Q: The target is aminoglycoside N(6')-acetyltransferase type 1, from Pseudomonadota.

Target sequence: MRALLWPGDHELEIGAHFDGGPATAAVFVVDLGDGRLGGFIEVGARAYAEGCDTSPVAYVEGWWVDEDLRRKGVGAALMRAGEAWARERGFAEIASDALIENAVSLAAHRALGFQEIERIVCFAKAL

Starting nanobody sequence: QVQLQESGGGLVQPGGSLRLSCAASGTIRRLRFMGWYRQAPGKERELVASIFSFGSIYYAESVEGRFTISRDNVKNTLYLQMNSLKPEDTAMYYCRDYLTLSWGQGTQVTVSS

Here is the predicted structure of the unmutated complex.
């Protein structure tokens, strides 16, 4: 699965990457043409996400863009690929999270139509 | 805050092997989205390998088949197994946590004949 990045006629492509991952998730990468990674998004499914009415819901597990490629639409293109993957699989909703101190990520989510639902403190304990 | 500490670098002959470790500490224990980068003198820092939350792995073309990234979330440690080393693999190697944008201080790998 591939999508060409715009702007321009560059050979920047978003490709699905399935090496080592489960069939119920996908990684899309921006390949810079020589194996270098310009960005990625990992999407999967969760049984529940706060603010969503459907289950399972598509979930953005990670979303990263190389600083050299920021503000060139790469982040938006990666999110569109993740959303297309979700739509093809019948998901009606997509959810995500970010660290509360990561202002760049929070702004990028809002710019792409995500609504902030809540802020949480997470606890975990090994058994 | 996550602290990252690399180790395992050194001097090795062409064709040799090294295993790099990156120990993570702090309040975040799981290594969800991690990568190894390297920087040779006079060059920009470049990606070597990334490992994603569900275990998908992405390698730079120049190291694919020779290097293996892995992680142990019980030990909070990221690894890079480097086999069939070449002089062009000589660089400072850094680990990175994509979610916190954190870098380690680096460990030097030198491959010389």
């Amino acid at each position: 699965m591939r999508a060409l990045l715009w702007p321009g006629d560059h050979e920047l492509e978003i490709g699905a990457h399935f090496d080592g991952g489960p069939a119920t998730a996908a990684v899309f990468v921006v390949d810079l043409g020589d194996g270098r990674l310009g960005g990625f998004i990992e999407v999967g499914a969760r049984a529940y996400a706060e603010g969503c009415d459907t289950s399972p819901v598509a979930y953005v597990e990670g979303w990263w863009v190389d600083e050299d490629l920021r503000r060139k639409g790469v982040g938006a293109a990666l999110m569109r690929a993740g959303e297309a993957w979700a739509r093809e699989r019948g998901f009606a909703e997509i959810a995500s999270d970010a660290l509360i101190e990561n202002a760049v990520s929070l702004a990028a989510h809002r710019a792409l139509g995500f609504q902030e639902i809540e802020r949480i403190v997470c606890f975990a304990k090994a058994l | 805050q996550v602290q990252l500490q690399e180790s395992g670098g050194g001097l090795v002959q062409p064709g040799g092997s090294l295993r790099l470790s990156c120990a993570a500490s702090g309040t975040i224990r799981r290594l969800r989205f991690m990568g190894w980068y390297r920087q040779a003198p006079g060059k920009e820092r470049e990606l070597v390998a990334s490992i994603f939350s569900f275990g998908s792995i992405y390698y730079a073309e120049s190291v694919e088949g020779r290097f293996t990234i892995s992680r142990d979330n019980v030990k909070n440690t990221l690894y890079l197994q480097m086999n069939s080393l070449k002089p062009e693999d000589t660089a400072m190697y850094y680990c990175r946590d994509y979610l916190t944008l954190s870098w380690g201080q680096g460990t030097q790998v030198t491959v010389s004949s």

A: Every structure and change in binding discussed here is a computed prediction, with no laboratory measurement behind it.

Q: The first trial makes the substitution Leu101→Asn in the binder's CDR3. What happens?

A: Leu101 only grazes the target's Trp64 and Arg70. Predicted affinity increases, and this design becomes the incumbent, the one that trials build on and are compared with. Asn101 holds no lasting contact with the target, so the contacts don't explain the gain.

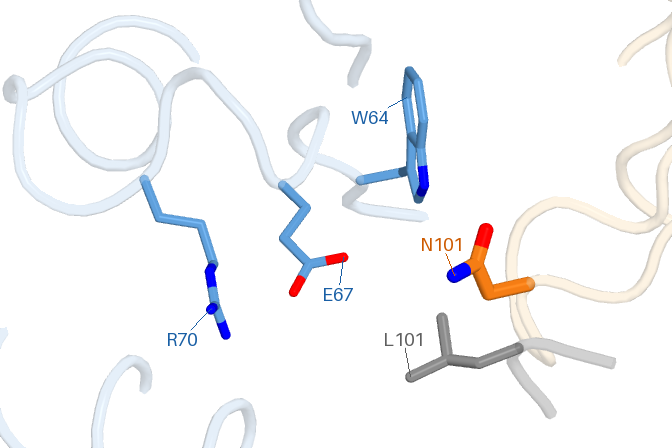
Leu101→Asn, with the old side chain gray, the new one orange, and the target's Trp64, Glu67 and Arg70 blue. These views use one predicted model apiece and draw its polar contacts as dashes; the description keeps to bonds found in a majority of the models.

Q: What about Phe33→Gln, in CDR1?

A: Phe33 rests against the target's Phe40, Glu42, Glu61 and Gly62. Computed binding is about the same, and the incumbent stays. Gln33 still meets Phe40 and hydrogen bonds to Glu42 and the Glu61 backbone, which may compensate for losing the ring.

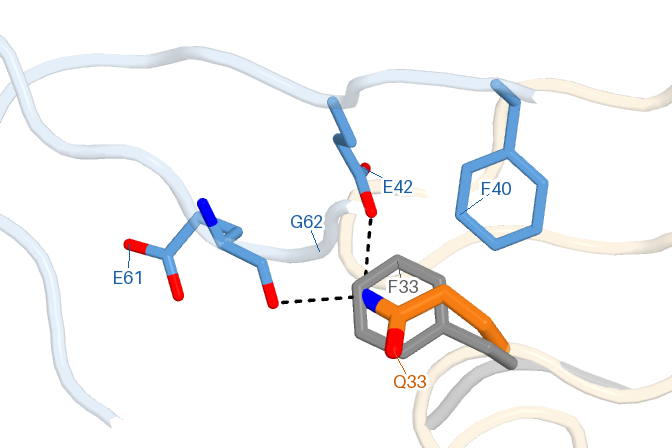
Phe33→Gln beside the target's Phe40, Glu42, Glu61 and Gly62.

Q: And Arg32→Asp/Phe54→Met/Tyr98→Leu, one in each CDR?

A: Arg32 forms a salt bridge with the target's Glu61 and bonds to its backbone. Phe54 touches target Ala25, Glu42 and Glu61, and Tyr98 touches target Leu37, Phe40 and Trp64. The variant is predicted to bind far worse, and it cannot be placed reliably. Aspartate may repel Glu61, but its effect can't be separated from the other two.

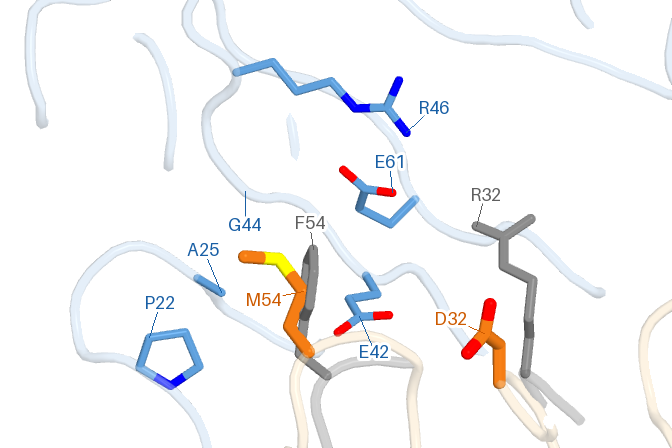
Arg32→Asp and Phe54→Met with target residues including Glu42, Arg46 and Glu61.

Q: What does Phe52→Ser do alone?

A: Phe52, in CDR2, lies against Val27 and Phe40 on the target's strands. Predicted affinity decreases sharply, and no dependable pose emerges. Serine is probably too small and polar to cover this hydrophobic patch.

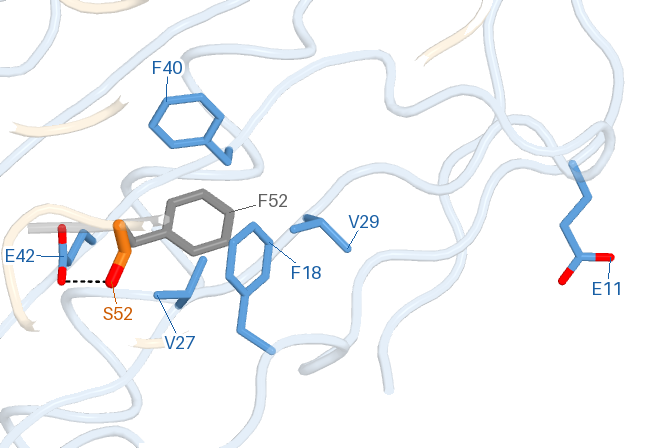
Phe52→Ser with target residues including Val27, Val29 and Phe40.

Q: How does Tyr98→Phe fare?

A: Tyr98 reaches from CDR3 to the target's Leu37, Phe40 and Trp64. Computed binding goes down steeply. Phe98 keeps Phe40 and Trp64 but loses Leu37. Only the hydroxyl is removed, so its reach or polarity seems to matter, though the contacts hardly explain so large a drop.

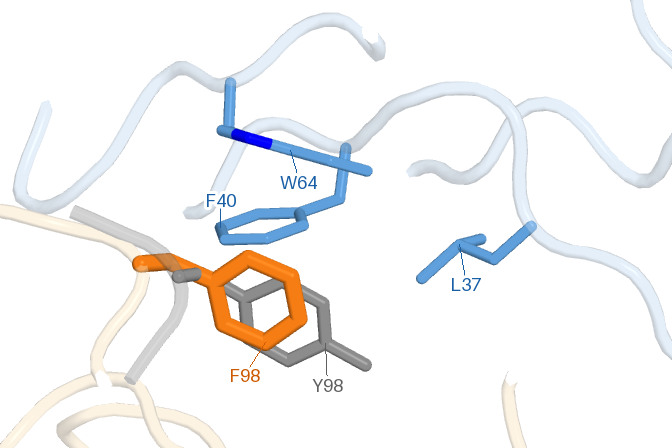
Tyr98→Phe beside the target's Leu37, Phe40 and Trp64.

Q: What comes of Phe52→Ile/Phe54→Lys/Ser56→Tyr, all in CDR2?

A: On the target, Phe52 meets Val27 and Phe40, Phe54 meets Ala25, Glu42 and Glu61, and Ser56 brushes Val27. This design is predicted to bind more weakly. The binder shifts, putting Ile52 against target Leu37 and Phe40 and Tyr56 against target His17 and Val29, while Lys54 just reaches target Asp19.

Binder Arg32 gains a salt bridge to target Glu42, but hydrogen bonds from binder Arg32, Leu47 and Ser53 disappear. The shift may cost more than the new contacts return.

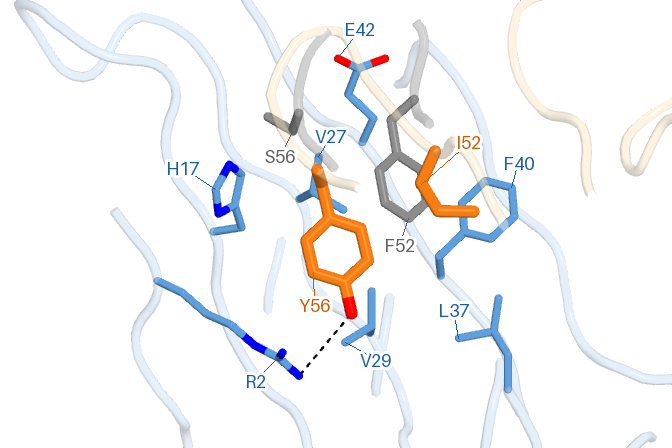
Phe52→Ile and Ser56→Tyr with target residues including His17, Val29, Leu37 and Phe40.

Q: And Phe54→Leu?

A: Phe54 sits against the target's Ala25, Glu42 and Glu61, with its backbone bonded to Glu42. The variant is predicted to bind more tightly, so Leu54 joins Asn101 in the incumbent. Leucine keeps those contacts and also reaches target Pro22, while binder Ser56 settles against target Val27. A smaller, flexible hydrophobic side chain may fit better between the target's loop and strands.

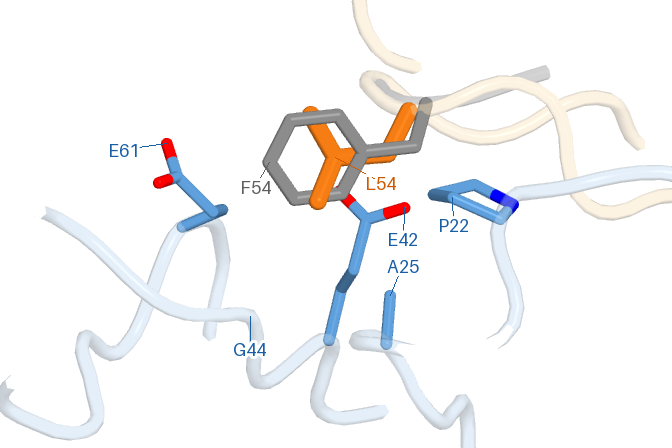
Phe54→Leu with target residues including Pro22, Ala25, Glu42 and Glu61.

Q: What happens with Phe33→Tyr?

A: Phe33 contacts the target's Phe40, Glu42, Glu61 and Gly62. Predicted affinity is essentially unchanged, so phenylalanine stays. Tyr33 adds hydrogen bonds to Glu42 and the backbones of Glu61 and Gly62. However, binder Arg32 loses its salt bridge and binder Leu54 leaves target Ala25, so gains and losses plausibly cancel.

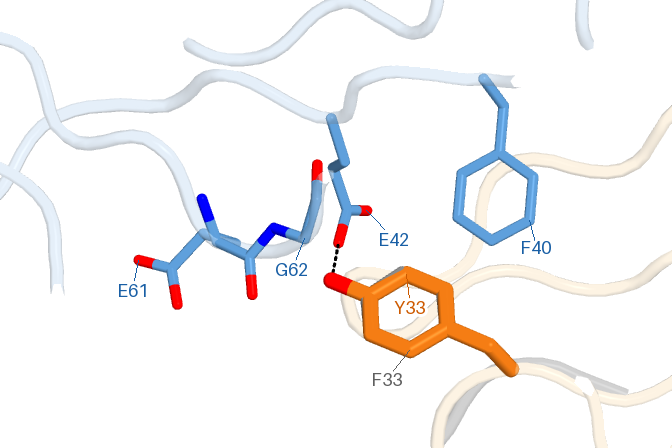
Phe33→Tyr beside the target's Phe40, Glu42, Glu61 and Gly62.

Q: How about Leu54→Ile?

A: Leu54 nestles against the target's Pro22, Ala25, Glu42 and Glu61. The isomer underperforms in silico. Ile54 trades Glu61 for target Val27, which binder Ser56 no longer rests on. The hydrogen bonding between binder Ile57 and target Asp19 changes, and binder Tyr98 loses a backbone hydrogen bond to target Trp64. Branching nearer the main chain may nudge CDR2 out of position.

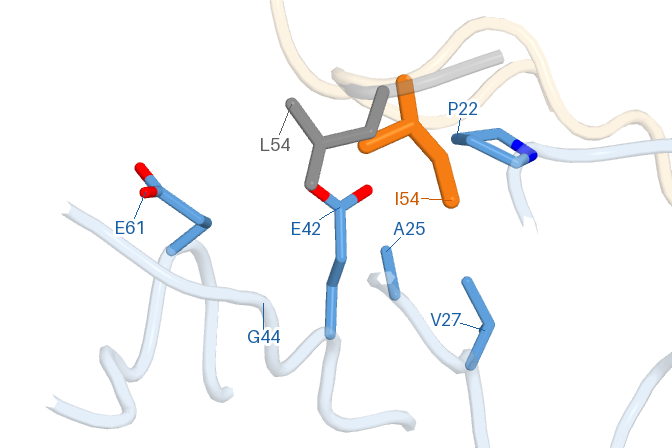
Leu54→Ile with target residues including Pro22, Ala25, Val27 and Glu61.

Q: What of Arg29→His/Leu54→Ile/Tyr58→Phe?

A: Arg29, in CDR1, has no stable partner, and Leu54 has the contacts just described. Tyr58, in CDR2, touches the target's His17, Val29 and Asp31 and hydrogen bonds to Asp31. Computed binding goes down. His29 stays free, Ile54 again loses target Glu61, and Phe58 gives up His17 and the hydrogen bond. Since Ile54 is unfavorable alone, it could account for the decline.

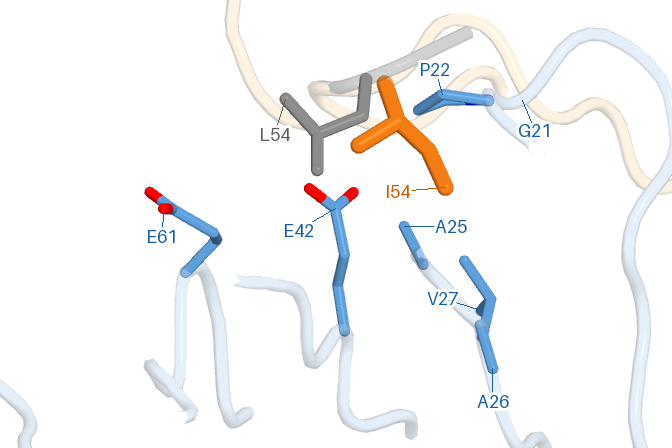
Leu54→Ile with target residues including Pro22, Ala25, Glu42 and Glu61.

Q: What does Tyr98→Trp do?

A: Tyr98 lies across the target's Leu37, Phe40 and Trp64, its backbone bonded to Trp64. Predicted affinity decreases greatly. Trp98 still touches Phe40 and Trp64 but loses Leu37 and the bond, and binder Arg96 comes away from Trp64. As with phenylalanine, an aromatic ring is not enough, which suggests that the site suits tyrosine's particular shape.

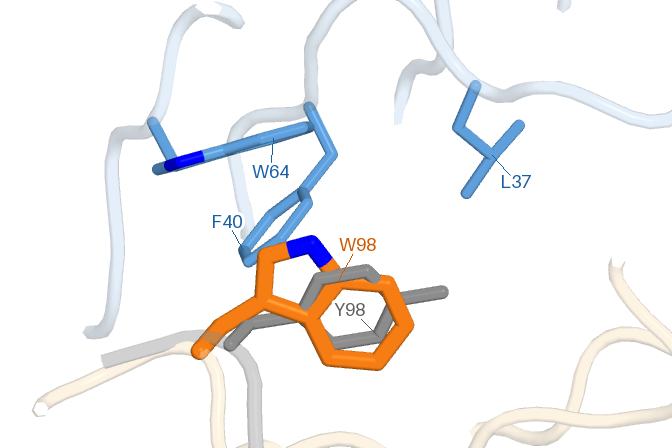
Tyr98→Trp beside the target's Leu37, Phe40 and Trp64.

Q: And Arg29→Ser/Phe33→Leu/Leu54→Ile?

A: Arg29 makes no lasting contact, Phe33 covers the target's Phe40 and Gly62, and both Phe33 and Leu54 touch target Glu42 and Glu61. The design is predicted to bind much more weakly, with no trustworthy placement. The drop exceeds that for Ile54 alone, which casts suspicion on Leu33, although that substitution isn't isolated.

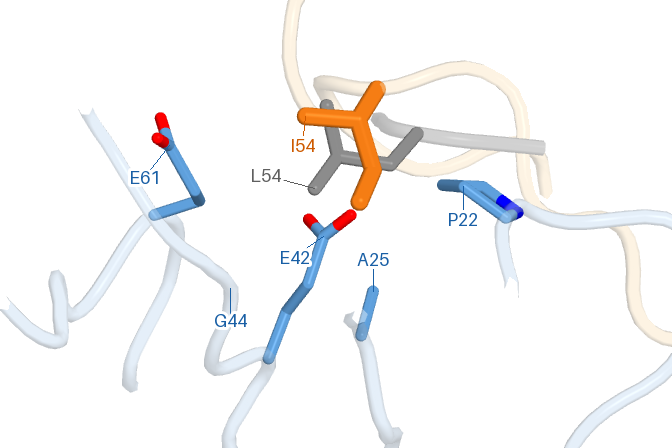
Leu54→Ile beside the target's Pro22, Ala25, Glu42, Gly44 and Glu61.

Q: How does Arg29→Asn/Phe52→Leu/Tyr98→Leu compare?

A: Arg29 is unengaged. Phe52 and Tyr98 share the target's Phe40, the former also touching Val27 and the latter Leu37 and Trp64. The combination underperforms by a wide margin in silico.

Asn29 remains free, and Leu52 keeps both partners while adding target Phe18 and Glu42. Leu98 loses Leu37, and binder Leu54 loses target Ala25. Given the single substitutions at 98, removing tyrosine is a likely cause, despite the added contacts nearby.

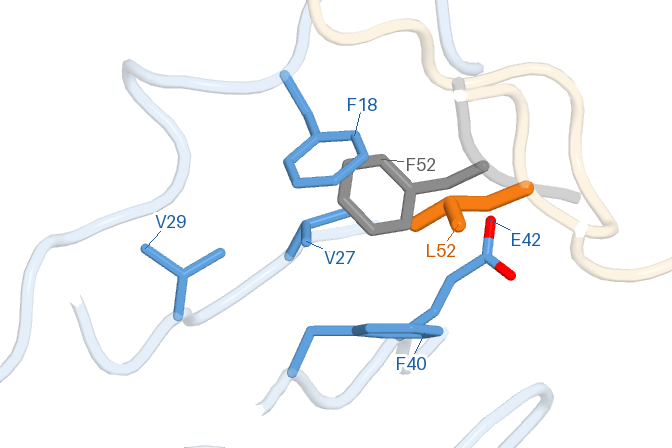
Phe52→Leu with target residues including Phe18, Val27, Phe40 and Glu42.

Q: What follows from Phe52→Lys/Tyr58→Val/Tyr59→Gly?

A: On the target, Phe52 covers Val27 and Phe40, Tyr58 meets His17, Val29 and Asp31, and Tyr59 skims Asp19. Computed binding goes down drastically, leaving the pose uncertain. Placing a charge on a hydrophobic patch is probably costly, and glycine may loosen CDR2, but no single cause can be assigned.

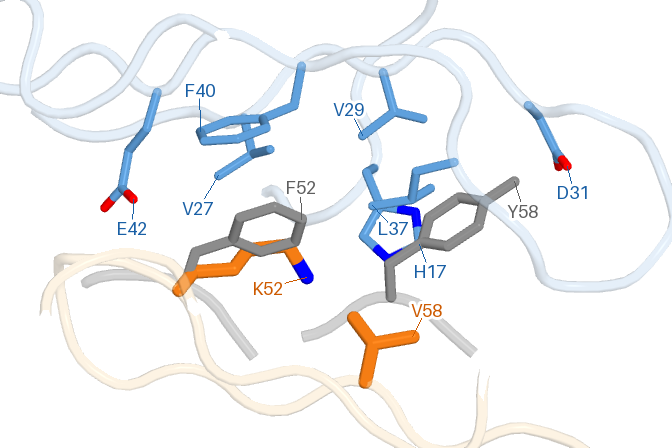
Phe52→Lys and Tyr58→Val with target residues including His17, Val27, Asp31 and Phe40.

Q: What about Ser53→Asn?

A: Ser53, in CDR2, hydrogen bonds through its backbone to the target's Glu42. The variant is predicted to bind about equally well, and the incumbent stands. Asn53 keeps that bond, which needs no particular side chain, and adds one to target Glu61. The new bond may only replace those that these groups would make with water.

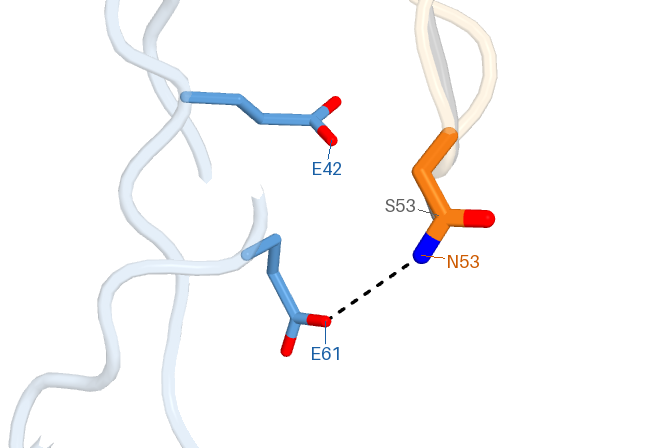
Ser53→Asn beside the target's Glu42 and Glu61.

Q: And Tyr59→Ile?

A: Tyr59 makes only glancing contact with the target's Asp19. Computed binding holds roughly level, so tyrosine stays. Ile59 has no steady partner, and binder Leu54 and Ser56 slip off target Ala25 and Val27 respectively. Position 59 appears peripheral, and those two contacts seem dispensable.

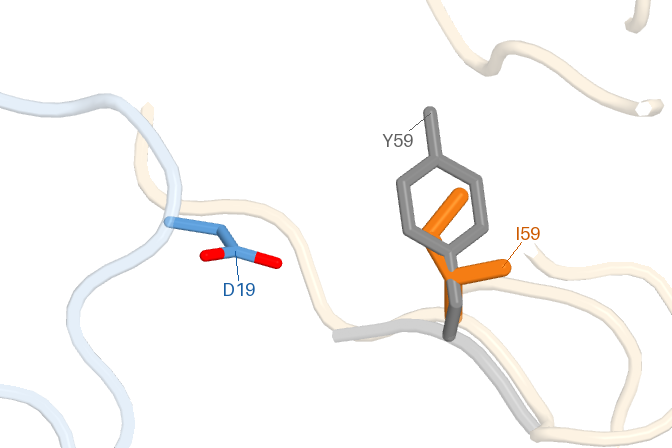
Tyr59→Ile near the target's Asp19.

Q: What happens with Phe52→Trp/Ser53→Asn/Leu54→Val?

A: Phe52 rests on the target's Val27 and Phe40. Ser53 and Leu54 bond through their backbones to target Glu42, and Leu54 also touches target Pro22, Ala25 and Glu61. The design is predicted to bind far worse, and its position is unresolved. Asn53 is neutral alone, so tryptophan's bulk or valine's isoleucine-like branching is the likelier problem.

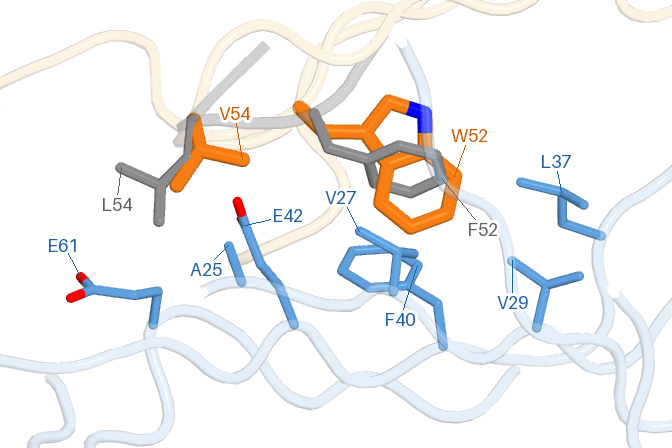
Phe52→Trp and Leu54→Val with target residues including Ala25, Val27, Phe40 and Glu42.

Q: How does Ile57→Thr/Tyr58→Leu/Leu99→Met fare?

A: Ile57, in CDR2, leans on the target's Asp19, and their backbones hydrogen bond. Tyr58 contacts target His17, Val29 and Asp31, while Leu99, in CDR3, has no stable partner. Predicted affinity increases, and all three substitutions enter the incumbent.

Thr57 keeps the backbone bond, Leu58 retains only His17, and Met99 now reaches target Phe40, Gly62 and Trp64. Methionine's long, flexible side chain suits aromatic surfaces and may outweigh the contacts lost in CDR2, but no variant tests it alone.

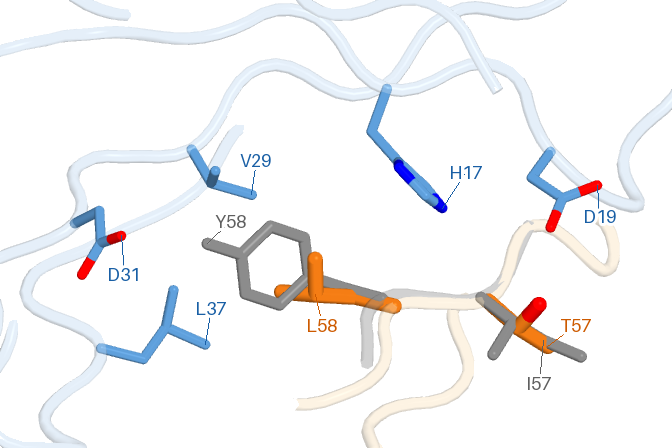
Ile57→Thr and Tyr58→Leu with target residues including His17, Asp19, Val29 and Asp31.

Q: Which design is best overall?

A: The one carrying Phe54→Leu/Ile57→Thr/Tyr58→Leu/Leu99→Met/Leu101→Asn. It is predicted to bind far better than the starting nanobody, and its interface is modelled with confidence.

Final sequence: QVQLQESGGGLVQPGGSLRLSCAASGTIRRLRFMGWYRQAPGKERELVASIFSLGSTLYAESVEGRFTISRDNVKNTLYLQMNSLKPEDTAMYYCRDYMTNSWGQGTQVTVSS

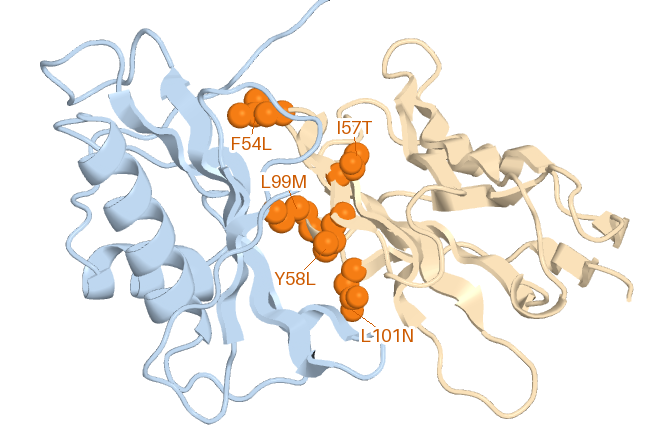
The whole final complex, with the target pale blue, the binder pale orange, and side chains that differ from the start as orange spheres.

Q: What does this target want from a binder?

A: The predictions favor hydrophobic cover over the target's Val27, Leu37, Phe40 and Trp64, supplied by the binder's Phe33, Phe52 and Tyr98, with Met99 a plausible addition. Tyrosine is strongly preferred at 98, and leucine at 54 outperforms both phenylalanine and isoleucine in silico. Position 33 also accepts glutamine or tyrosine, which touch Phe40 while hydrogen bonding nearby.

Around that core, the favored design keeps binder Arg32 paired with target Glu61. It also keeps backbone hydrogen bonds from binder positions 53 and 54 to target Glu42, and from 57 to target Asp19. Binder positions 53, 57, 58, 59 and 101 leave some room for change.

The predictions argue against phenylalanine or tryptophan at 98, a small polar residue at 52, and branching near the backbone at 54. Less certainly, because the evidence comes from combined substitutions, they also disfavor an acid at 32, leucine at 33, and charge or extra bulk at 52.